The target is the cell division protein BolA from Pseudomonadota, with this sequence: MTSAGPDLQAVLAERLAALEPARLELIDESHLHAGHAGARGGARHFRVRIVSKQFQGLGTLARHRLVYDCVRDLMPHPIHALAIEAGTPPIEGFS

Our starting minibinder is: NRRIEERYLAELEARYSPELERVAEDLAAMSRAERLREIEEFLAQGRRELARYEAAERPEYEFPPELIVIMALLEAAHRRLLAQ

The predicted pose of the binder on its target:
Amino acid sequence: MTSAGPDLQAVLAERLAALEPARLELIDESHLHAGHAGARGGARHFRVRIVSKQFQGLGTLARHRLVYDCVRDLMPHPIHALAIEAGTPPIEGFS
Amino acid sequence: NRRIEERYLAELEARYSPELERVAEDLAAMSRAERLREIEEFLAQGRRELARYEAAERPEYEFPPELIVIMALLEAAHRRLLAQ
């Protein structure tokens, strides 16, 4: 069973696949922003929780840039805003 | 209306305080040259994104709140670095 309308979370996940995430969670937080200009147009607010080896060695600003680069063409339409939590996987050790 | 904007900015700063702290900690660990480079690259990208939002002429889409507060932090840090 699938929705007849566009699935924005699937589009986001497809774009963020470029970062080869070990974990990816997309949370629609649009309901938390009622009353702001962004919420009135049906624009979406997402929280992106993403874990990727590509963030290793990068500070917070560089991680934000990588995420925004993947989804830039989706902003401001249909995505109004992101909140980004970008982490690295646990270090793989020797056994 | 400026007081409203100030209250909104303060609310955003509180909401994104963990992210702002991480940015500040990352910057503090950098050399002056690295700090300038990182700040200027991020601000240049953020200004390009703001220009895209303004060109869309869709007032229902506000500029991303997380970027608002990170850019405000970086603009202040940039001013301090240039004054040194």

All the structures and binding outcomes here are computed predictions, not measurements.

In round one, the binder takes two mutations. Glu38→Phe is on helix 2, where the glutamate grazes the target's Leu61, Ala62 and Arg65. Glu62→Phe is in a loop that skims BolA's Ala37, Gly38 and His80. Predicted binding under this pair is severely impaired. No reliable complex emerges, so contacts cannot tell us why, and we keep the starting design.

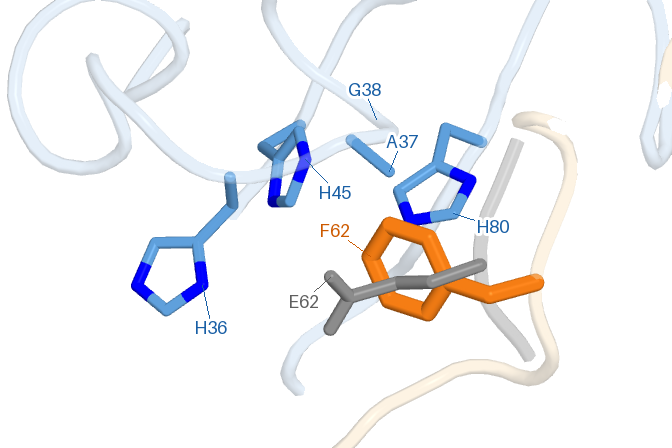
Glu62→Phe is overlaid on the earlier pose, with the old side chain gray, the new one orange, and target residues including Ala37, Gly38 and His80 blue. Only one of the repeated predictions is pictured each time, with dashes for its possible hydrogen bonds; the discussion ignores those that don't recur across predictions.

Round two brings Asp26→Tyr and Pro64→Val. The aspartate, on helix 1, rests against BolA's Gly59 and hydrogen-bonds to its Thr60, through both side chain and backbone. The loop proline lies against target Met75. Introduced into the best design so far, the pair produces a large predicted loss in binding. The binder cannot be placed with confidence, perhaps because tyrosine cannot reproduce a compact carboxylate's hydrogen bonds.

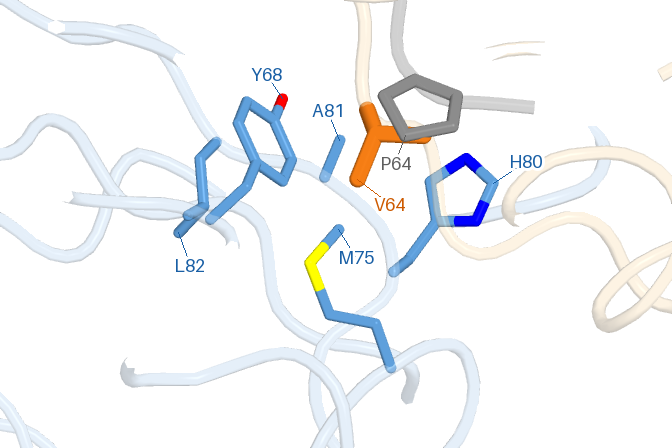
Pro64→Val is laid onto the earlier pose near target Met75, His80 and Ala81.

Round three combines Asp26→Leu, at that partner of target Thr60, with Glu38→Tyr, at the light contact near target Leu61. In our computational screen, they are predicted to weaken binding sharply, and no trustworthy structure results. Leucine's side chain cannot hydrogen-bond, a plausible cause, although the tyrosine may contribute.

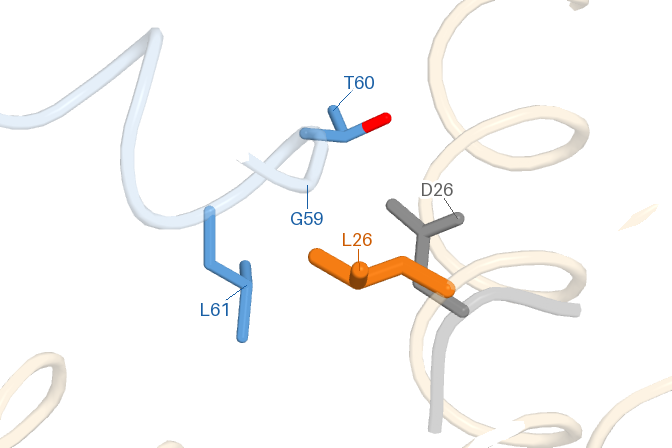
Asp26→Leu is superimposed on the earlier pose beside target Gly59, Thr60 and Leu61.

Round four moves to helix 3 with Pro65→Val and Leu67→Tyr. The proline brushes BolA's Ala81, and the leucine sits against its Tyr68. If this variant is tested, it should come out far behind the best design so far. Its placement is uncertain. Proline often suits the start of a helix, and tyrosine needs more room than leucine, so either change could be disruptive.

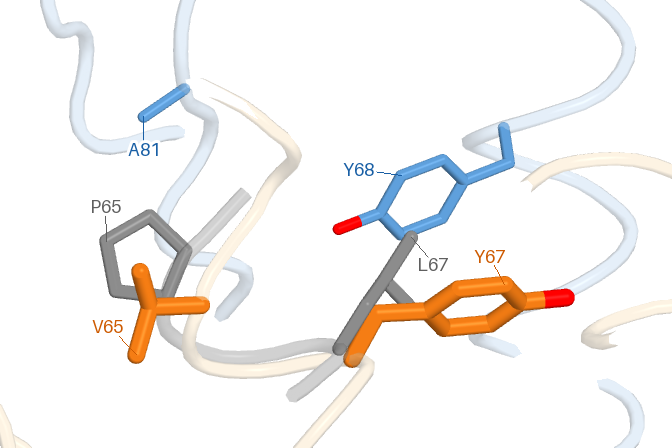
Pro65→Val and Leu67→Tyr appear with target Tyr68 and Ala81.

In round five, Asp26→Lys replaces the partner of target Thr60, while Gln45→Arg replaces a helix 2 residue that touches target Arg65 and hydrogen-bonds to target Asp69. Next to the best design so far, this variant is predicted to bind far worse, with no dependable pose. Lysine cannot accept hydrogen bonds as aspartate does, and the new arginine may repel BolA's Arg65.

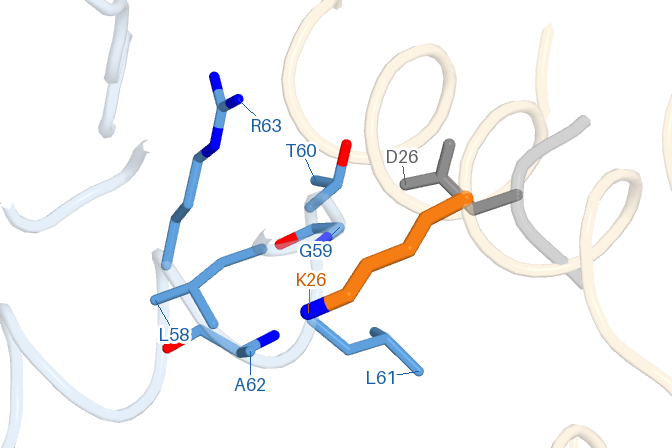
Asp26→Lys is set on the earlier pose alongside target Gly59, Thr60 and Arg63.

Round six, still from the starting design, makes Glu19→Lys and Glu41→Trp. The first glutamate, on helix 1, just reaches BolA's Arg47 and Ile84. The second, on helix 2, forms a salt bridge with its Arg65. Modelled binding under these mutations is greatly improved, and both carry forward. Lys19 hydrogen-bonds to the backbone of target Ile84, and Trp41 lies against target Arg65. Elsewhere, the binder's Glu38, Glu49 and Tyr53 gain contacts with BolA's Leu61, Tyr68 and His80, respectively, while its Leu67 leaves that tyrosine. Lysine can donate a hydrogen bond to a backbone carbonyl, which glutamate cannot. That may explain the gain, though neither mutation is tried alone.

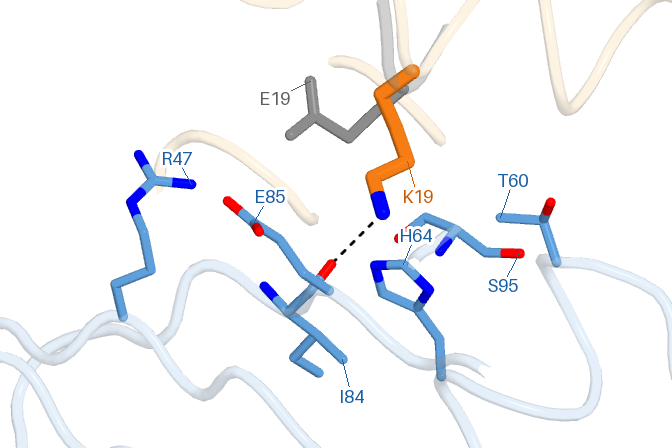
Glu19→Lys is shown among target Arg47, His64 and Ile84.

Round seven changes helix 2 with Glu38→Gln and Glu49→Ala. Glu38 touches target Leu61, while Glu49 lies along BolA's Tyr68 and Arg72, forming a salt bridge with the latter. Introduced into the best design so far, these produce a steep loss in predicted binding and no credible complex. Alanine is probably too short to cover that patch.

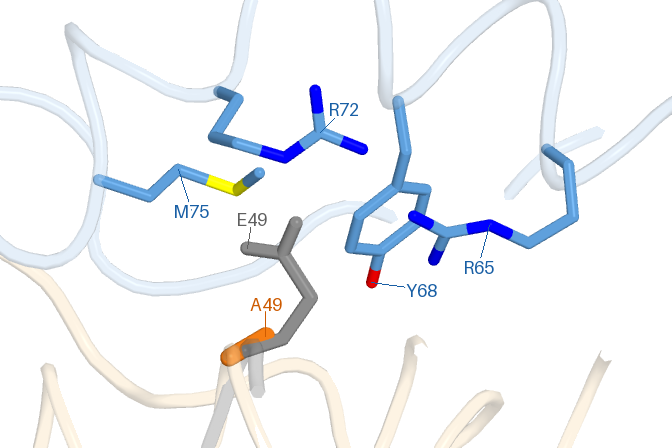
Glu49→Ala is overlaid on the earlier pose facing target Tyr68, Arg72 and Met75.

Round eight tries Tyr53→Thr and Phe63→His. The tyrosine, on helix 2, contacts BolA's Pro76 and His80 and hydrogen-bonds to the backbone of that histidine, a residue the loop phenylalanine only grazes. Our screen predicts that the pair weakens binding. His63 keeps the glancing contact, but Thr53 merely brushes target Pro76. The likely cost is the tyrosine's ring and far-reaching hydroxyl.

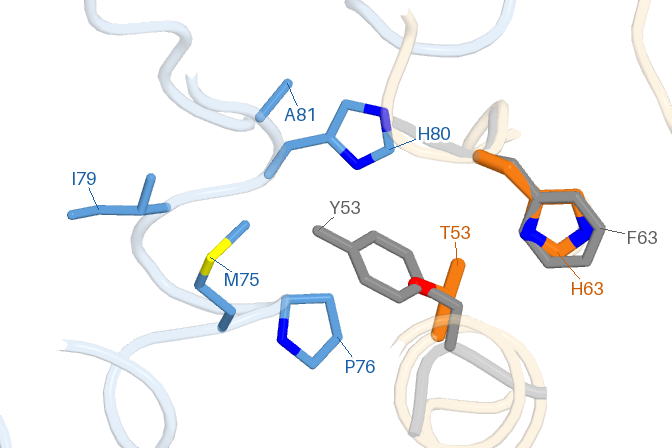
Tyr53→Thr and Phe63→His are drawn with target Met75, Pro76 and His80.

Round nine pairs Asp26→Phe with Glu38→Ser, changing the residues that meet target Thr60 and Leu61. If tested, the pair should fall far behind the best design so far. We get no reliable pose, but phenylalanine's inability to hydrogen-bond to the threonine is a reasonable suspect.

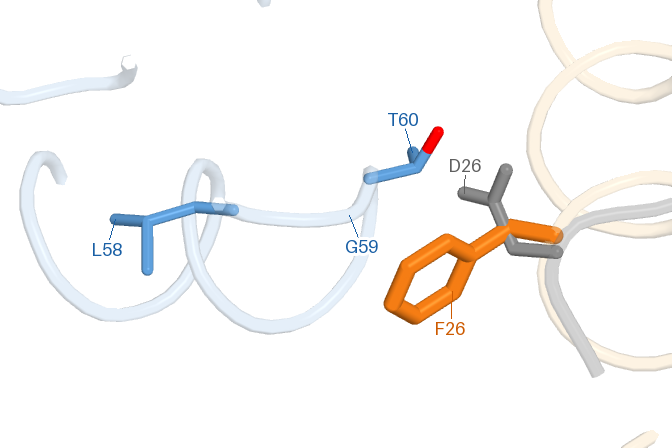
Asp26→Phe is laid onto the earlier pose by target Leu58, Gly59 and Thr60.

Round ten makes Tyr53→Met, at the contact with target Pro76 and His80, and Glu66→Trp on helix 3. That glutamate touches BolA's Ala83 and hydrogen-bonds to its His64 and the backbone of its Ile84. Beside the best design so far, the variant is expected to bind much worse, and its position is unresolved. Both mutations remove hydrogen-bonding groups, so either could be responsible.

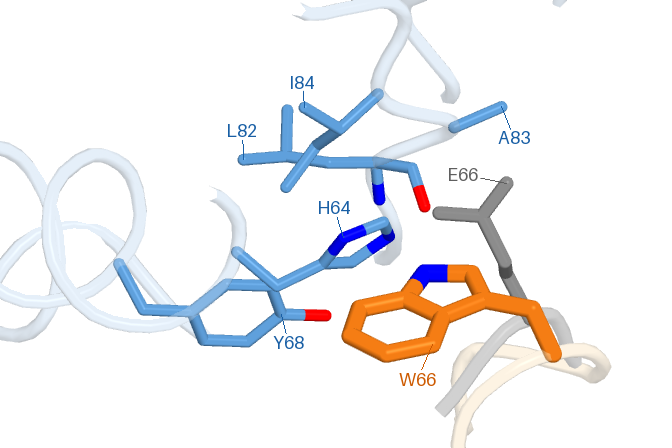
Glu66→Trp is superimposed on the earlier pose near target His64, Ala83 and Ile84.

Round eleven brings Asp26→Glu, again opposite target Thr60, and Arg58→Tyr, at a loop residue that skims BolA's Arg40, Gly41 and His77. Predicted binding under this pair is improved, and we keep both. Glu26 retains the hydrogen bonds to target Thr60 and fits against it and neighboring Gly59. Tyr58 settles on target Pro76 and His80, while the binder's Tyr61 leaves that histidine and its Glu62 gains a salt bridge to target Arg40. A longer acid and a ring facing target rings could each help.

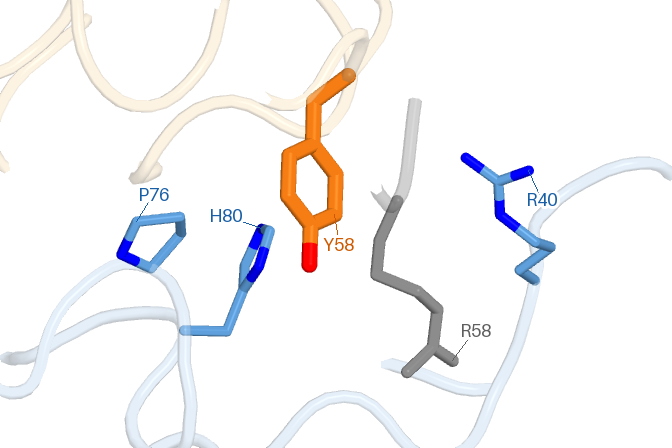
Arg58→Tyr appears with target Arg40, Pro76 and His80, the old binder laid onto the new pose.

In round twelve, Glu49→Met changes the contact with target Tyr68 and Arg72, and Tyr58→Glu replaces the ring on target Pro76 and His80. Introduced into the best design so far, they produce essentially no net change in predicted binding, and neither is kept. Met49 gives up the salt bridge but keeps the packing and adds target Met75. Glu58 only grazes target Arg40. A gain at one site may offset a loss at the other.

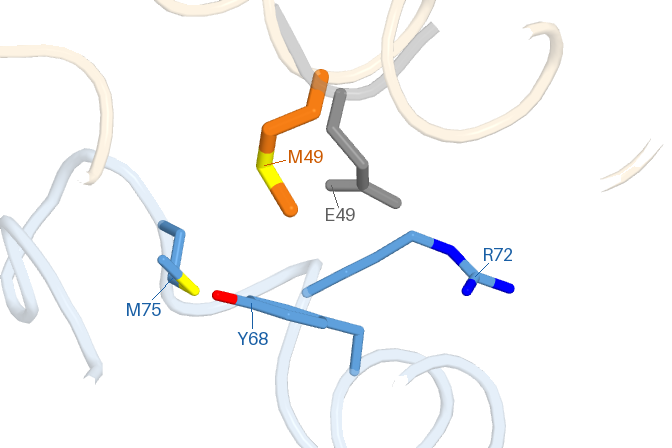
Glu49→Met is shown against target Tyr68, Arg72 and Met75.

Round thirteen alters helix 1 with Glu11→Asp and Arg22→Glu. Glu11 has no lasting target contact, and Arg22 just reaches BolA's Thr60. In our screen, the pair is predicted to weaken binding. Asp11 stays clear of the target, Glu22 hydrogen-bonds to the threonine, and the binder shifts. Its Glu26 trades that threonine's side chain for the backbone of target Leu61 and Ala62, and its Lys19 loses the bond to target Ile84. The new acid may compete with Glu26 and pull the helix out of place.

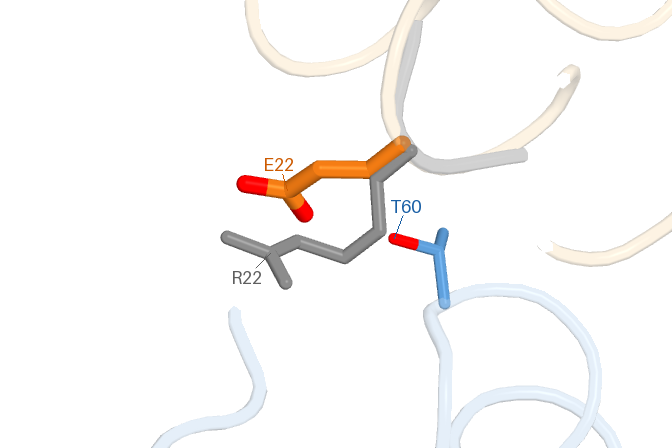
Arg22→Glu is drawn beside target Thr60, with the old binder overlaid on the new pose.

Round fourteen combines Trp41→Glu, restoring the starting residue, with Glu49→Leu. The tryptophan covers BolA's Ala62 and Arg65, and Glu49 still meets its Tyr68 and Arg72. If tested, this variant should come out ahead of the best design so far, so both mutations carry forward. Glu41 regains its salt bridge to target Arg65, and Leu49 spans target Tyr68, Arg72 and Met75. That patch seems to value nonpolar coverage more than charge pairing, though the mutations share the credit. Doing well without tryptophan also suggests that Lys19 drives the gain in round six.

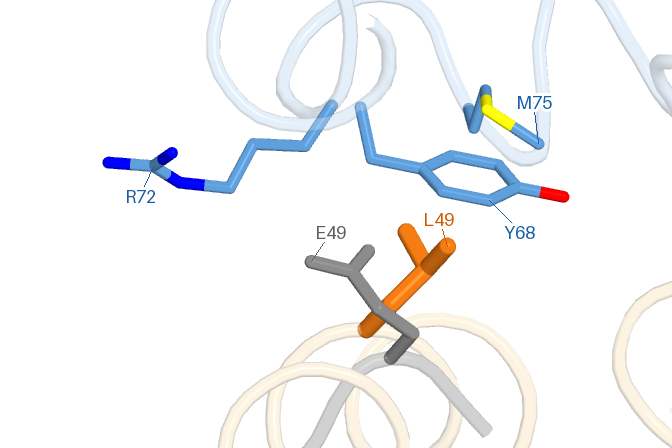
Glu49→Leu appears with target Tyr68, Arg72 and Met75.

Round fifteen makes Glu26→Asn, at the contact with target Gly59 and Thr60, and Pro65→Met, where the proline brushes target His36 and Ala81. Next to the best design so far, the variant is predicted to bind far worse, with no convincing pose. A short, neutral amide may be a poor substitute for the acid, or helix 3 may need its proline.

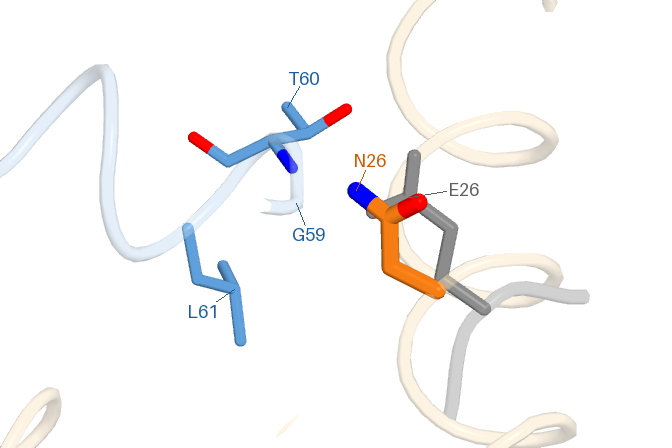
Glu26→Asn is set on the earlier pose near target Gly59, Thr60 and Leu61.

Round sixteen tries Phe42→Trp and Tyr61→Glu. The phenylalanine, on helix 2, nestles among BolA's Leu61, His64 and Arg65, and the loop tyrosine skims its His36. Computed binding under this pair is roughly preserved, and we keep neither. Trp42 touches target Leu61 and hydrogen-bonds to its backbone, but the binder's Glu41 loses its salt bridge. Those changes may cancel.

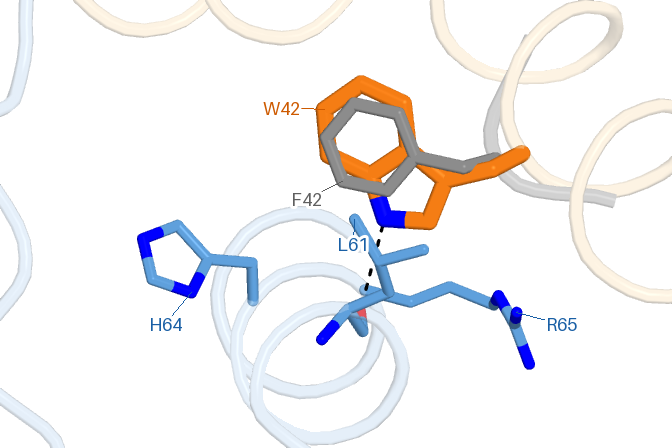
Phe42→Trp is shown among target Leu61, His64 and Arg65.

Round seventeen puts Phe42→Ile into that same site, along with Lys19→His. The lysine now hydrogen-bonds to target His64 as well as the backbone of target Ile84. Introduced into the best design so far, the pair produces a large predicted loss in binding. His19 only grazes BolA's Thr60 and His64, Ile42 misses that histidine, and the binder's Glu66 lets go of target Ala83 and Ile84. Both replacements probably lack the reach to hold this region together.

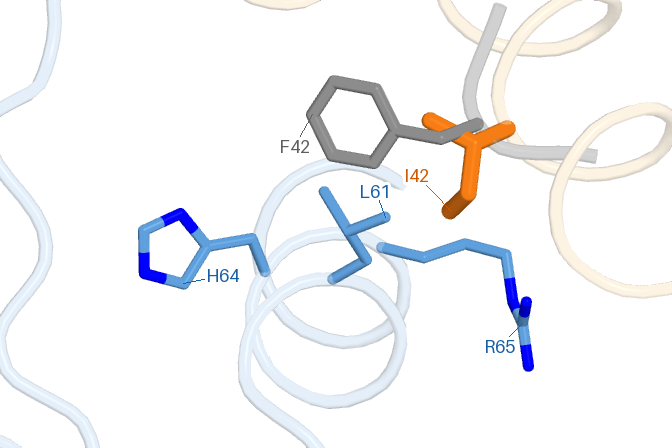
Phe42→Ile is drawn with target Leu61, His64 and Arg65.

Round eighteen pairs Phe42→Tyr, again facing target Leu61, His64 and Arg65, with Arg52→Tyr. This helix 2 arginine hydrogen-bonds to the backbone of BolA's Arg72, Asp73 and Met75. Our screen predicts that binding is about unchanged, and neither mutation is kept. Tyr42 holds on to target Leu61 and His64, Tyr52 makes only glancing contacts, and the binder's Lys19 and Glu66 lose their hydrogen bonds to that histidine. The contacts do not explain why this costs so little.

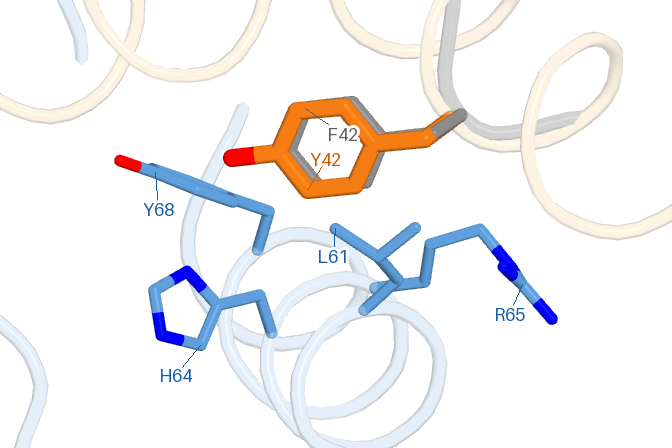
Phe42→Tyr appears beside target Leu61, His64, Arg65 and Tyr68.

The best design overall comes from round fourteen. It carries Glu19→Lys, Asp26→Glu, Glu49→Leu and Arg58→Tyr, has a confidently modelled interface, and is predicted to bind far better than the start. Its sequence is: NRRIEERYLAELEARYSPKLERVAEELAAMSRAERLREIEEFLAQGRRLLARYEAAEYPEYEFPPELIVIMALLEAAHRRLLAQ

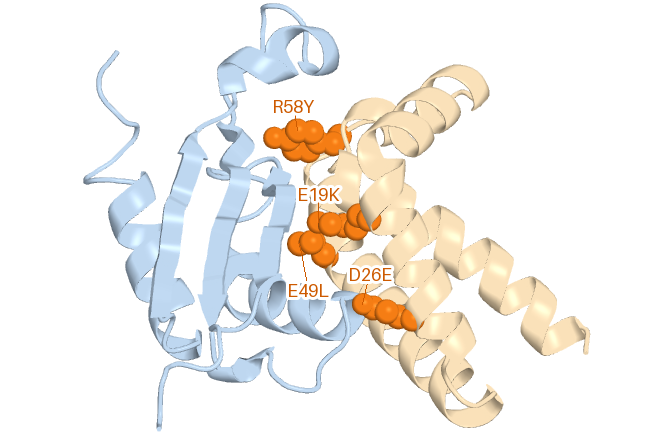
The whole final complex has the target in pale blue and the binder in pale orange, with side chains that differ from the start as orange spheres.

So what does BolA want from a binder? On helix 1, the predictions favor an acid at position 26 for target Thr60, and a long hydrogen-bond donor, lysine, at 19 for target His64 and Ile84. Glu66 on helix 3 engages those same two target residues.

On helix 2, they favor an aromatic ring at 42 against target Leu61, with Glu38, Glu41 and Gln45 around target Arg65. They also favor a sizable nonpolar residue at 49 across target Tyr68, Arg72 and Met75, and tyrosines at 53 and loop position 58 against target Pro76 and His80.

Because the mutations come in pairs, each preference remains an inference. With that caution, the predictions argue against losing the acids at 26, 38 or 66, shortening the side chains at 19 or 53, putting isoleucine at 42 or alanine at 49, replacing Pro65, or adding a competing acid at 22.